# Fitting a nanobody to an IS200-like transposase domain

The site on this transposase IS200-like domain-containing protein posed a mixed chemical problem. A partly nonpolar sheet lay beside loops bearing charged side chains and exposed peptide groups, so a binder had to cover the one while finding polar partners for the other. All structures and binding effects described here were computed, and none was measured.

Target sequence: MEYTSNHNIVYSCKYHVVWCPKYRRRVLTSEVEERLQAILREVAEERQADIIELEVMPDHVHLLVEVDPQFGIHRLVRLMKGRSSHHLREEFPWLKKRLPTLWTNSYFVSTVGGAPLAVIKQYIENQKNV

Starting nanobody sequence: QVQLQESGGGLVQAGGSLRLSCAASERPDSIFNVGWFRQAPGREREFLAQILFIADLTYYAESVKDRTTISRDNAKNTVYLEMNNLNADDTGIYFCAAQPLDDDNGGGEFGYWGQGTQVTVSS

Co-folded model of the target and the binder:
């Protein structure tokens, strides 16, 4: 067993996450977008997850986030989707009329361990400029 | 439920290229994600590449990213995998897999798989 005195070995558990509204409806605009971003940041703070990049497009969410591997990315995403669906549908009742649920149940997750952070941020930003 | 059919496999010379096709039975707007995998004899299935239909966002395994391209054609409802500079280690069965927008399993995983297409690289 190797001990490195005075050094912490830090494994980066950075994840790129993508999910979308039911039917890929373009509902994440204006006040809905602003509230969604606030809710997601609140959940991340409560779980001590670090949002590195958050981009909300009208029909999907891009999230680059670092989270404790013991809590886990899937648990974080389920909490984010569940809480945002609850609050947004309550605060914007027209979402209930338009959609049977706010989100599809699928989401994408990819680990980005070892990758330079600037490369990952540029990759996400390039999707916005397409 | 998504049905997937791979094609384009066969015998390829070392140093050559391949282009595999994955035709999907469902409309592109019901599919979230398509990935390509391969399995060499006696080895576990290996991720190669994937593409999210939401923004044509692509991801590649580090071991192959310099010589591999994933793309799609909405008109043909087909996802392609191109790989260059093949060698004997690229021999195996290549599978495409799909994650629909909504499935019973929820999140993170490919739920539907093709039957695979054999690629054999000769020296």
């Amino acid at each position: 067993m190797e001990y490195t005195s005075n050094h912490n070995i830090v494994y980066s558990c950075k994840y790129h996450v993508v999910w979308c509204p039911k039917y890929r409806r373009r509902v994440l605009t204006s006040e809905v977008e602003e509230r969604l971003q606030a809710i997601l940041r609140e959940v991340a703070e409560e779980r001590q997850a670090d949002i590195i990049e958050l981009e909300v497009m009208p029909d999907h969410v891009h999230l680059l986030v670092e989270v404790d591997p013991q809590f886990g990315i899937h648990r974080l995403v389920r909490l984010m989707k569940g809480r945002s669906s609850h609050h947004l549908r309550e605060e914007f009742p027209w979402l209930k009329k338009r959609l049977p649920t706010l989100w599809t149940n699928s989401y994408f997750v990819s680990t980005v361990g070892g990758a330079p952070l600037a490369v990952i941020k540029q990759y996400i930003e390039n999707q916005k400029n397409v | 439920q998504v049905q997937l059919q791979e094609s384009g496999g066969g015998l390829v010379q070392a140093g050559g290229s391949l282009r595999l096709s994955c035709a999907a039975s469902e409309r592109p707007d019901s599919i979230f994600n398509v990935g390509w995998f391969r399995q060499a004899p006696g080895r576990e299935r290996e991720f190669l590449a994937q593409i999210l239909f939401i923004a044509d966002l692509t991801y590649y395994a580090e071991s192959v990213k310099d010589r591999t391209t994933i793309s799609r054609d909405n008109a043909k409802n087909t996802v392609y995998l191109e790989m260059n500079n093949l060698n004997a280690d690229d021999t195996g069965i290549y599978f495409c897999a799909a994650q629909p927008l909504d499935d019973d399993n929820g999140g993170g995983e490919f739920g539907y798989w093709g039957q695979g297409t054999q690629v054999t690289v000769s020296s």

Numbering runs sequentially along each chain and follows no antibody scheme. In the starting model, the binder's Phe32, Leu52 and Tyr59 covered the sheet around the target's Phe108, while CDR3 ran along the target's Thr104 to Tyr107. Each round altered the template, meaning the best design up to that point.

## Round 1: Asp102 to Trp

Replacing the binder's Asp102 with Trp sent predicted binding far below the template's. This CDR3 aspartate had formed a salt bridge with the target's Lys22 and a hydrogen bond to the backbone of its Asn105. The variant could not be placed reliably, probably because a bulky, neutral indole could not stand in for the carboxylate. It was set aside.

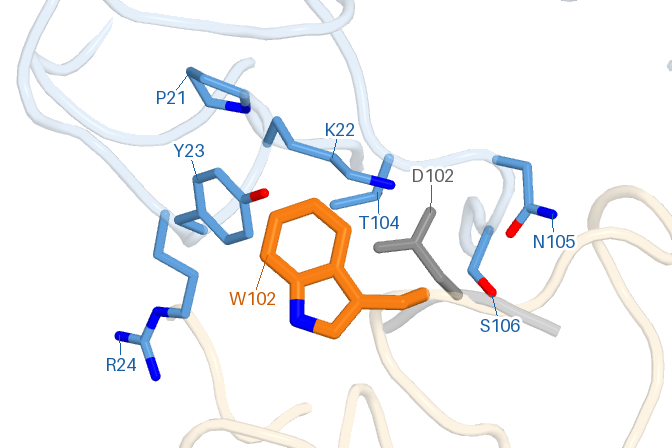
Asp102 to Trp, overlaid on the template's pose near the target's Lys22 and Asn105, with the old side chain gray, the new one orange and target residues blue. Throughout, dashed lines are the polar contacts of just the one model drawn; the text follows the consensus of the predictions, so the two can differ.

## Round 2: Leu57 to Phe and Leu101 to Ala

Predicted affinity after Leu57 to Phe and Leu101 to Ala stood about level with the template's. In CDR2, Phe57 kept leucine's contact with the target's His16 but lost Tyr123 and Gln127. In CDR3, Ala101 gave up the target's Arg24 yet retained backbone hydrogen bonds to Ser106. The binder's Phe32 gained contact with the target's Trp19 and Cys20, perhaps offsetting these losses. The template was unchanged.

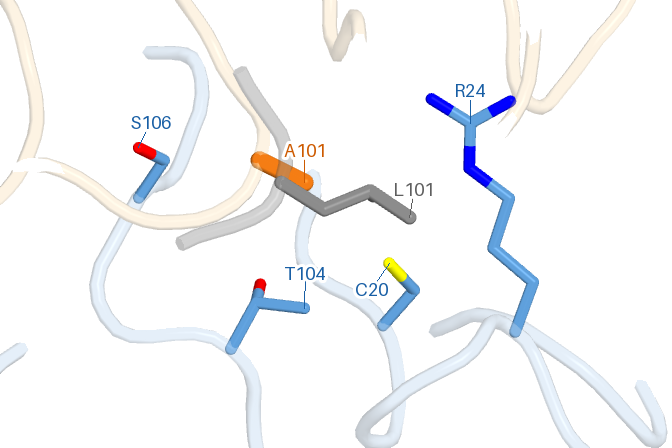
Leu101 to Ala beside the target's Arg24, Thr104 and Ser106.

## Round 3: Ile54 to Val and Leu101 to Ala

Together, Ile54 to Val and Leu101 to Ala strengthened modelled binding. Val54 in CDR2 traded the target's Cys20 for Asp59 while staying against Arg24 and His60. Ala101 added a backbone hydrogen bond with the target's Asn105, and the backbones of the binder's Pro28 and Ile31 now bonded to the target's Arg24. Smaller side chains may have freed that arginine to meet CDR1, although neither replacement was tested alone. Both entered the template.

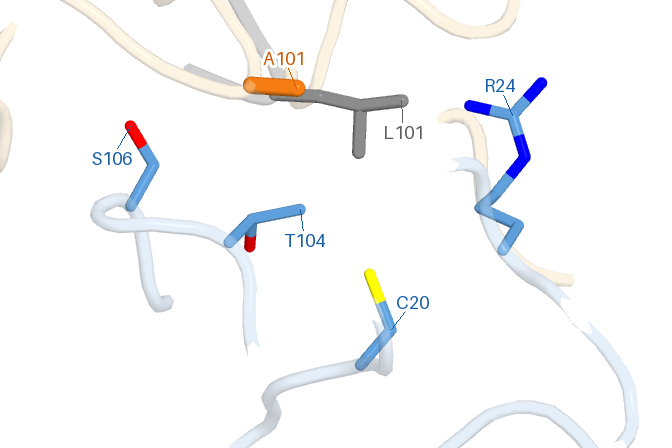
Leu101 to Ala among the target's Cys20, Arg24, Thr104 and Ser106.

## Round 4: Tyr59 to Asn and Gly106 to Leu

Tyr59 to Asn with Gly106 to Leu made the binder, by prediction, far inferior to the template. The CDR2 tyrosine had lain against the target's His16 and Phe108 and hydrogen-bonded to the histidine. Asparagine offered only a bond to the target's Ser110. Leu106 in CDR3 reached the target's His74, but CDR1's backbone bonds to Arg24 disappeared. Losing aromatic cover over the sheet was one plausible cost, and the pair was dropped.

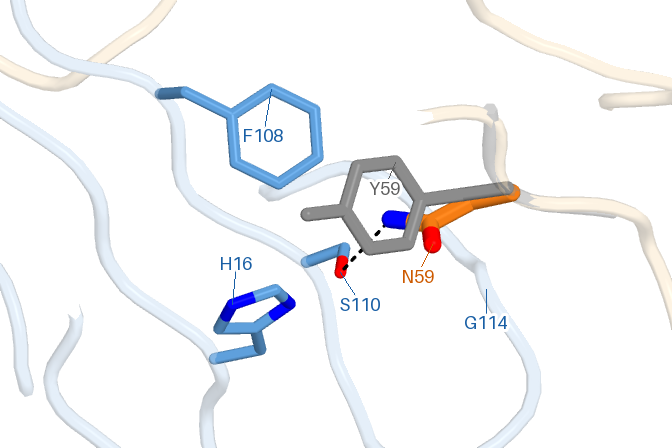
Tyr59 to Asn, superposed near the target's His16, Phe108 and Ser110.

## Round 5: Leu57 to Thr and Asp102 to Asn

The variant carrying Leu57 to Thr and Asp102 to Asn was expected to be much less able to bind. It yielded no dependable complex and was discarded. In the template, Leu57 rested on the target's Val18 and Asp102 paired with its Lys22. Asparagine preserves aspartate's size without its charge, again suggesting a need for the salt bridge, though the shorter, more polar Thr57 may also have contributed.

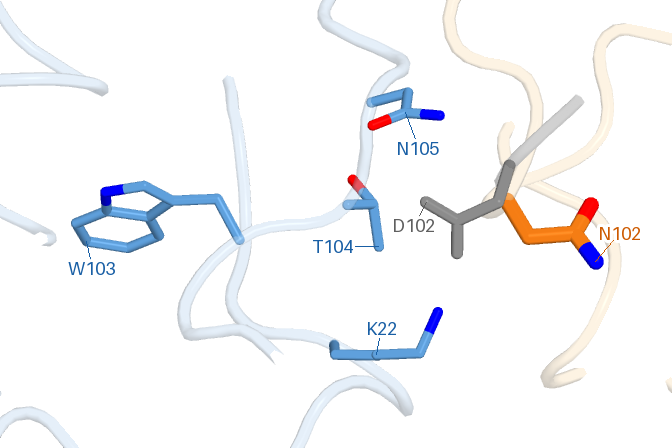
Asp102 to Asn, overlaid on the template's pose by the target's Lys22 and Asn105.

## Round 6: Pro28 to Ile

With Pro28 to Ile, the binder's computed affinity fell. Ile28 made no lasting target contact, and the backbone bonds from CDR1 positions 28 and 31 to the target's Arg24 vanished, although the binder's Val54 acquired one. Proline's ring may have held the loop in a shape suited to the arginine. Pro28 stayed.

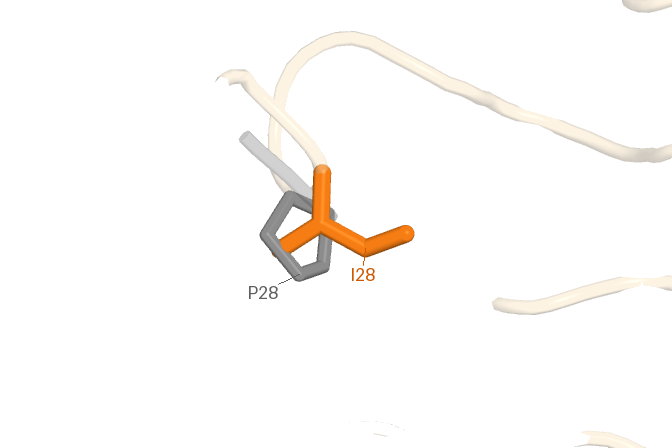
Pro28 to Ile in superposition, with no target residue near enough to draw.

## Round 7: Leu57 to Phe and Asp103 to Glu

Leu57 to Phe and Asp103 to Glu brought predicted binding down from the template's level. Locally little changed: the binder's residue 57 still met the target's Val18, and its residue 103 still only grazed Asn105. Elsewhere, the target's Arg24 exchanged its backbone partners in CDR1 for the binder's Phe53. That rearrangement may have mattered, but could not be assigned to either replacement. Neither was kept.

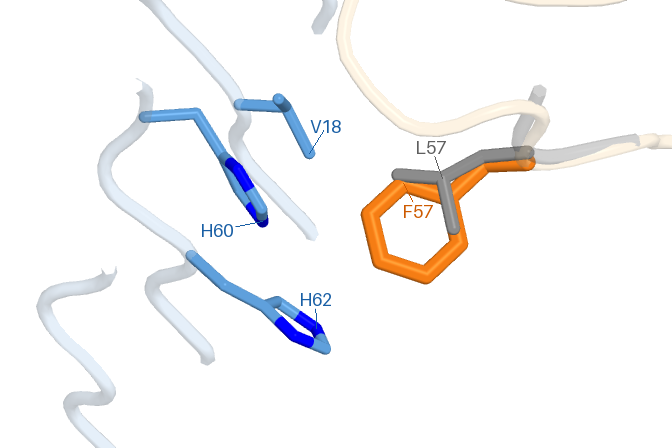
Leu57 to Phe, superposed near the target's Val18, His60 and His62.

## Round 8: Asp29 to Leu and Phe32 to Ile

Modelled affinity after Asp29 to Leu and Phe32 to Ile, both in CDR1, stood far below the template's. No convincing placement emerged. Asp29 had only brushed the target's Tyr23 and Arg24, whereas Phe32 had nestled among its Cys20, Ser106, Tyr107 and Phe108. Isoleucine perhaps could not fill the ring's space, though removing a charge near the arginine was another possible cause. The template stood.

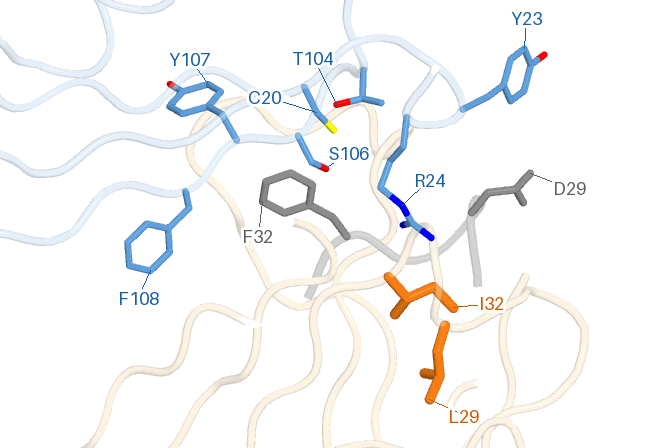
Phe32 to Ile and Asp29 to Leu, overlaid on the template's pose near the target's Cys20, Tyr23, Arg24 and Phe108.

## Round 9: Phe53 to Tyr and Gly108 to Arg

The predicted effect of Phe53 to Tyr with Gly108 to Arg was to strengthen binding. Tyr53 in CDR2 settled against the target's Arg24, which phenylalanine had scarcely reached. In CDR3, where glycine had made no steady contact, Arg108 lay along the target's His74 and Tyr107 and hydrogen-bonded to the histidine. The binder's Gly107 also gained a backbone bond with the target's Tyr107. These additions apparently outweighed like-charge approaches to the target's Arg78 and Arg24, and both replacements were carried forward.

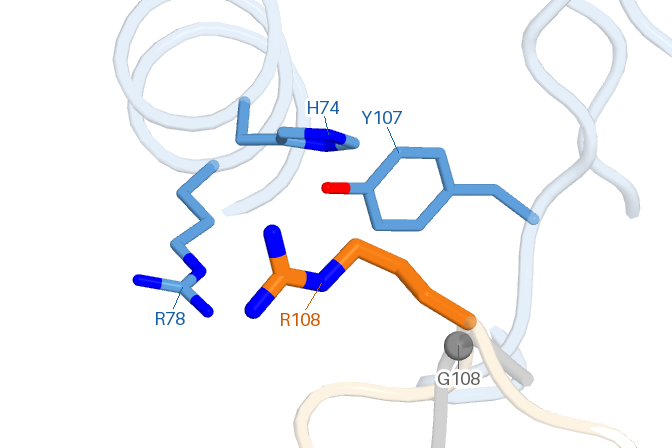
Gly108 to Arg beside the target's His74, Arg78 and Tyr107.

## Round 10: Ala101 to Pro and Gly107 to Ser

Ala101 to Pro with Gly107 to Ser presumably left the binder far inferior to the template in affinity. Pro101, which has no amide hydrogen to donate, lost the backbone bond with the target's Asn105. Ser107 bonded to the target's Ser106 instead of its Tyr107, and CDR1's backbone let go of Arg24. Disturbed backbone pairing was the likely cost, and the pair was rejected.

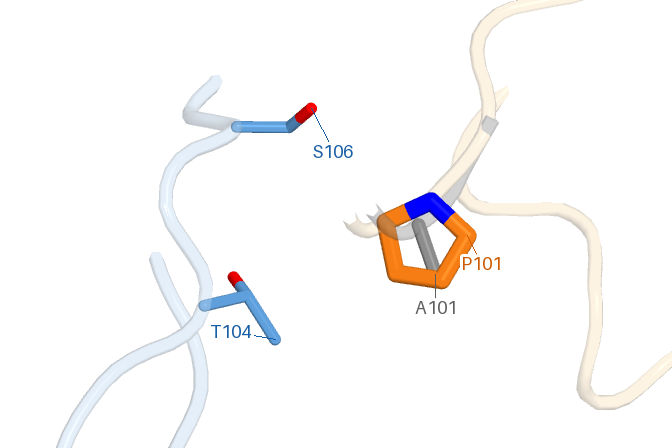
Ala101 to Pro, superposed beside the target's Thr104 and Ser106.

## Round 11: Asp102 to Tyr and Asp103 to Tyr

The variant with Asp102 to Tyr and Asp103 to Tyr was predicted to be far less able to bind. Both binder aspartates had hydrogen-bonded to the target's Asn105, with Asp102 also engaging Lys22. As with every other neutral residue tried at position 102, no trustworthy complex resulted, though the second ring could have shared responsibility. The aspartates remained.

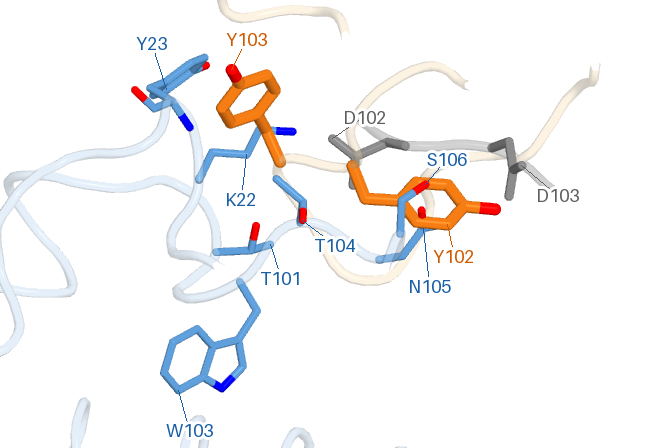
Asp102 to Tyr and Asp103 to Tyr, overlaid on the template's pose near the target's Lys22, Trp103 and Asn105.

## Round 12: Asn33 to Ser

With Asn33 to Ser, the binder's predicted affinity rose. Neither side chain at this CDR1 position touched the target consistently, so the contacts did not explain the gain. An effect on loop shape beside the binder's Phe32 was conceivable. Ser33 joined the template.

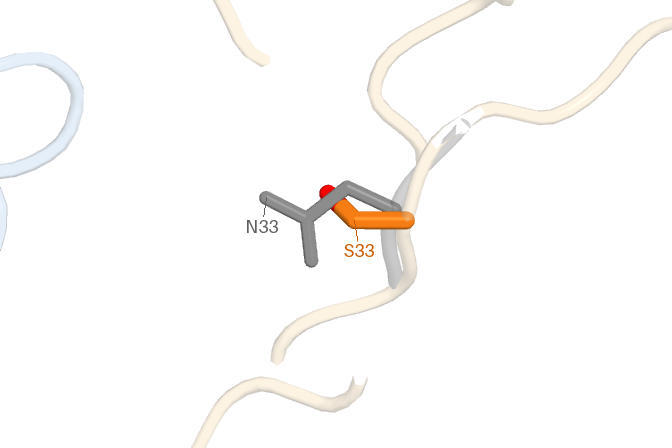
Asn33 to Ser in superposition, with no target residue within drawing range.

## Round 13: Gly106 to Ser and Gly107 to Ser

Gly106 to Ser and Gly107 to Ser lowered computed binding relative to the template. Both CDR3 serines merely skimmed the target, and the backbone bond from the binder's residue 107 to the target's Tyr107 was lost, as in round 10. The binder shifted, its Asp29 gaining a salt bridge to the target's Arg25 while its Leu57 left Val18. Glycine's conformational freedom may have been needed here, and both glycines were retained.

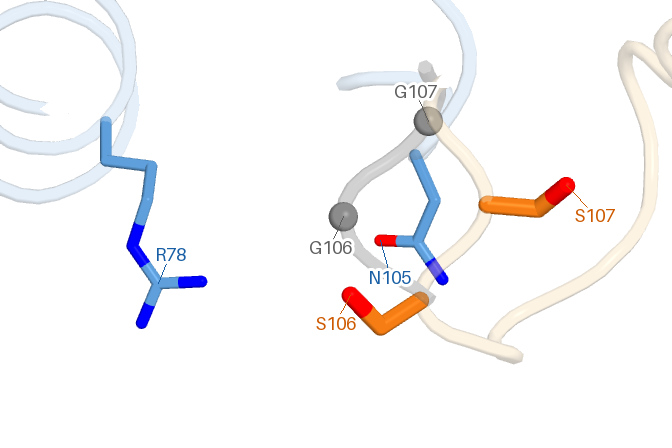
Gly106 to Ser and Gly107 to Ser, superposed near the target's Arg78 and Asn105.

## Round 14: Pro28 to Arg and Leu52 to Met

Expected affinity after Pro28 to Arg and Leu52 to Met stood below the template's. The contacts offered little explanation, since the binder's Arg28 kept the backbone bond to the target's Arg24, and Met52 in CDR2 still touched the target's Val18 and Phe108. Both newcomers were more flexible than their predecessors, which may have carried a cost. Neither was adopted.

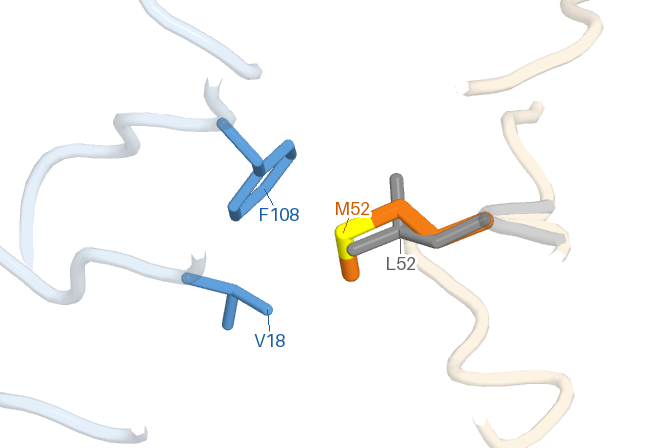
Leu52 to Met against the target's Val18 and Phe108.

## Round 15: Asp29 to Ile and Gln99 to Asn

What Asp29 to Ile and Gln99 to Asn did to predicted binding was to weaken it greatly. The binder's Asp29 had by now formed a salt bridge with the target's Arg24, while Gln99 in CDR3 lay against the target's Ser106 and bonded to the backbone of Tyr107. Isoleucine removed the charge, and asparagine may have been too short to reach. Either could explain why no reliable complex was found, and the template was kept.

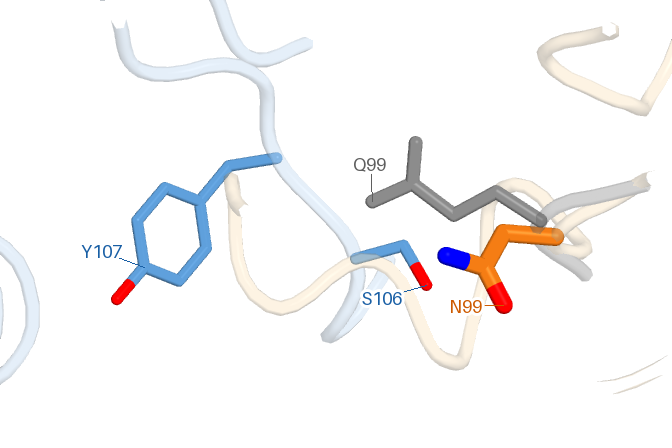
Gln99 to Asn, overlaid on the template's pose by the target's Ser106 and Tyr107.

## Round 16: Leu52 to Gly and Arg108 to Phe

Leu52 to Gly with Arg108 to Phe made the binder far inferior to the template in modelled affinity, and its position became uncertain. Glycine removed the side chain covering the target's Val18 and Phe108, while phenylalanine could not reproduce arginine's hydrogen bond to the target's His74. The two losses could not be separated, and the variant was abandoned.

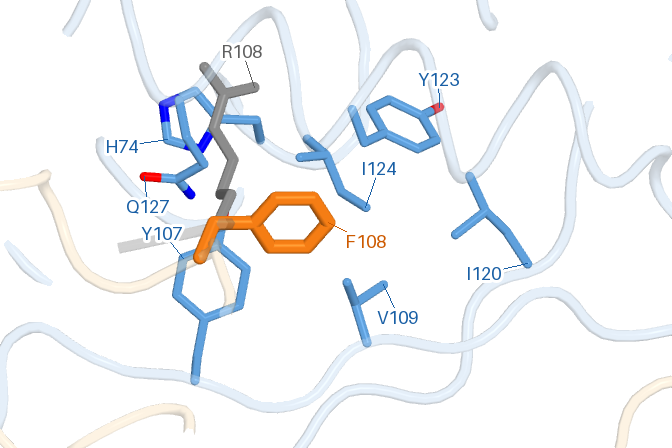
Arg108 to Phe with the target's His74, Tyr107, Ile120 and Tyr123.

## The resulting design

The best design overall came from round 12 and carried Asn33 to Ser, Phe53 to Tyr, Ile54 to Val, Leu101 to Ala and Gly108 to Arg. It was predicted to bind far better than the starting nanobody, through a confidently modelled interface.

Final sequence: QVQLQESGGGLVQAGGSLRLSCAASERPDSIFSVGWFRQAPGREREFLAQILYVADLTYYAESVKDRTTISRDNAKNTVYLEMNNLNADDTGIYFCAAQPADDDNGGREFGYWGQGTQVTVSS

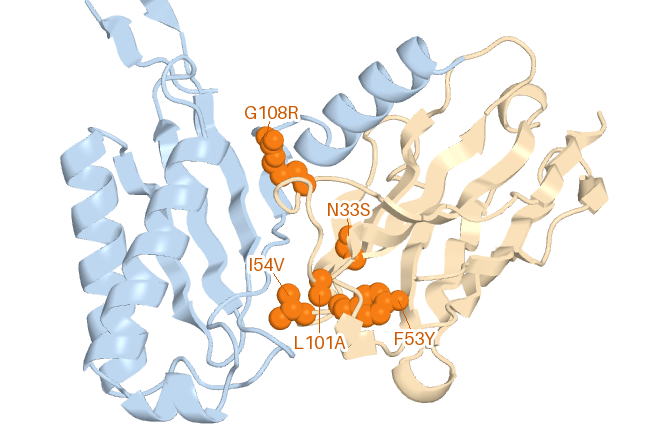
The whole final complex, with the target pale blue, the binder pale orange and side chains differing from the start as orange spheres.

## What the target asked of a binder

Over the target's sheet, the predictions favored aromatic rings at binder positions 32 and 59 and leucine at 52 and 57. Framework residues Phe37, Phe47 and Trp113 extended the interface toward the target's Pro116, Val119 and Gln122, but were never varied.

The target's basic loop was best served by the binder's Asp102 opposite Lys22, and by Asp29, Tyr53, Val54 and the CDR1 backbone around Arg24. Along the target's Thr104 to Tyr107, the models favored backbone pairing with a small Ala101 and a flexible Gly107, flanked by the binder's Gln99 and an Arg108 long enough to reach the target's His74. Pro28 and Ser33 were also preferred, perhaps for loop shape.

The predictions argued against neutralizing the binder's Asp102 or Asp29, shrinking the side chains over the sheet, putting proline at 101 and replacing the CDR3 glycines at 106 and 107. Because most replacements came in pairs, these preferences were firmest for positions 28, 33 and 102, where a change was examined alone.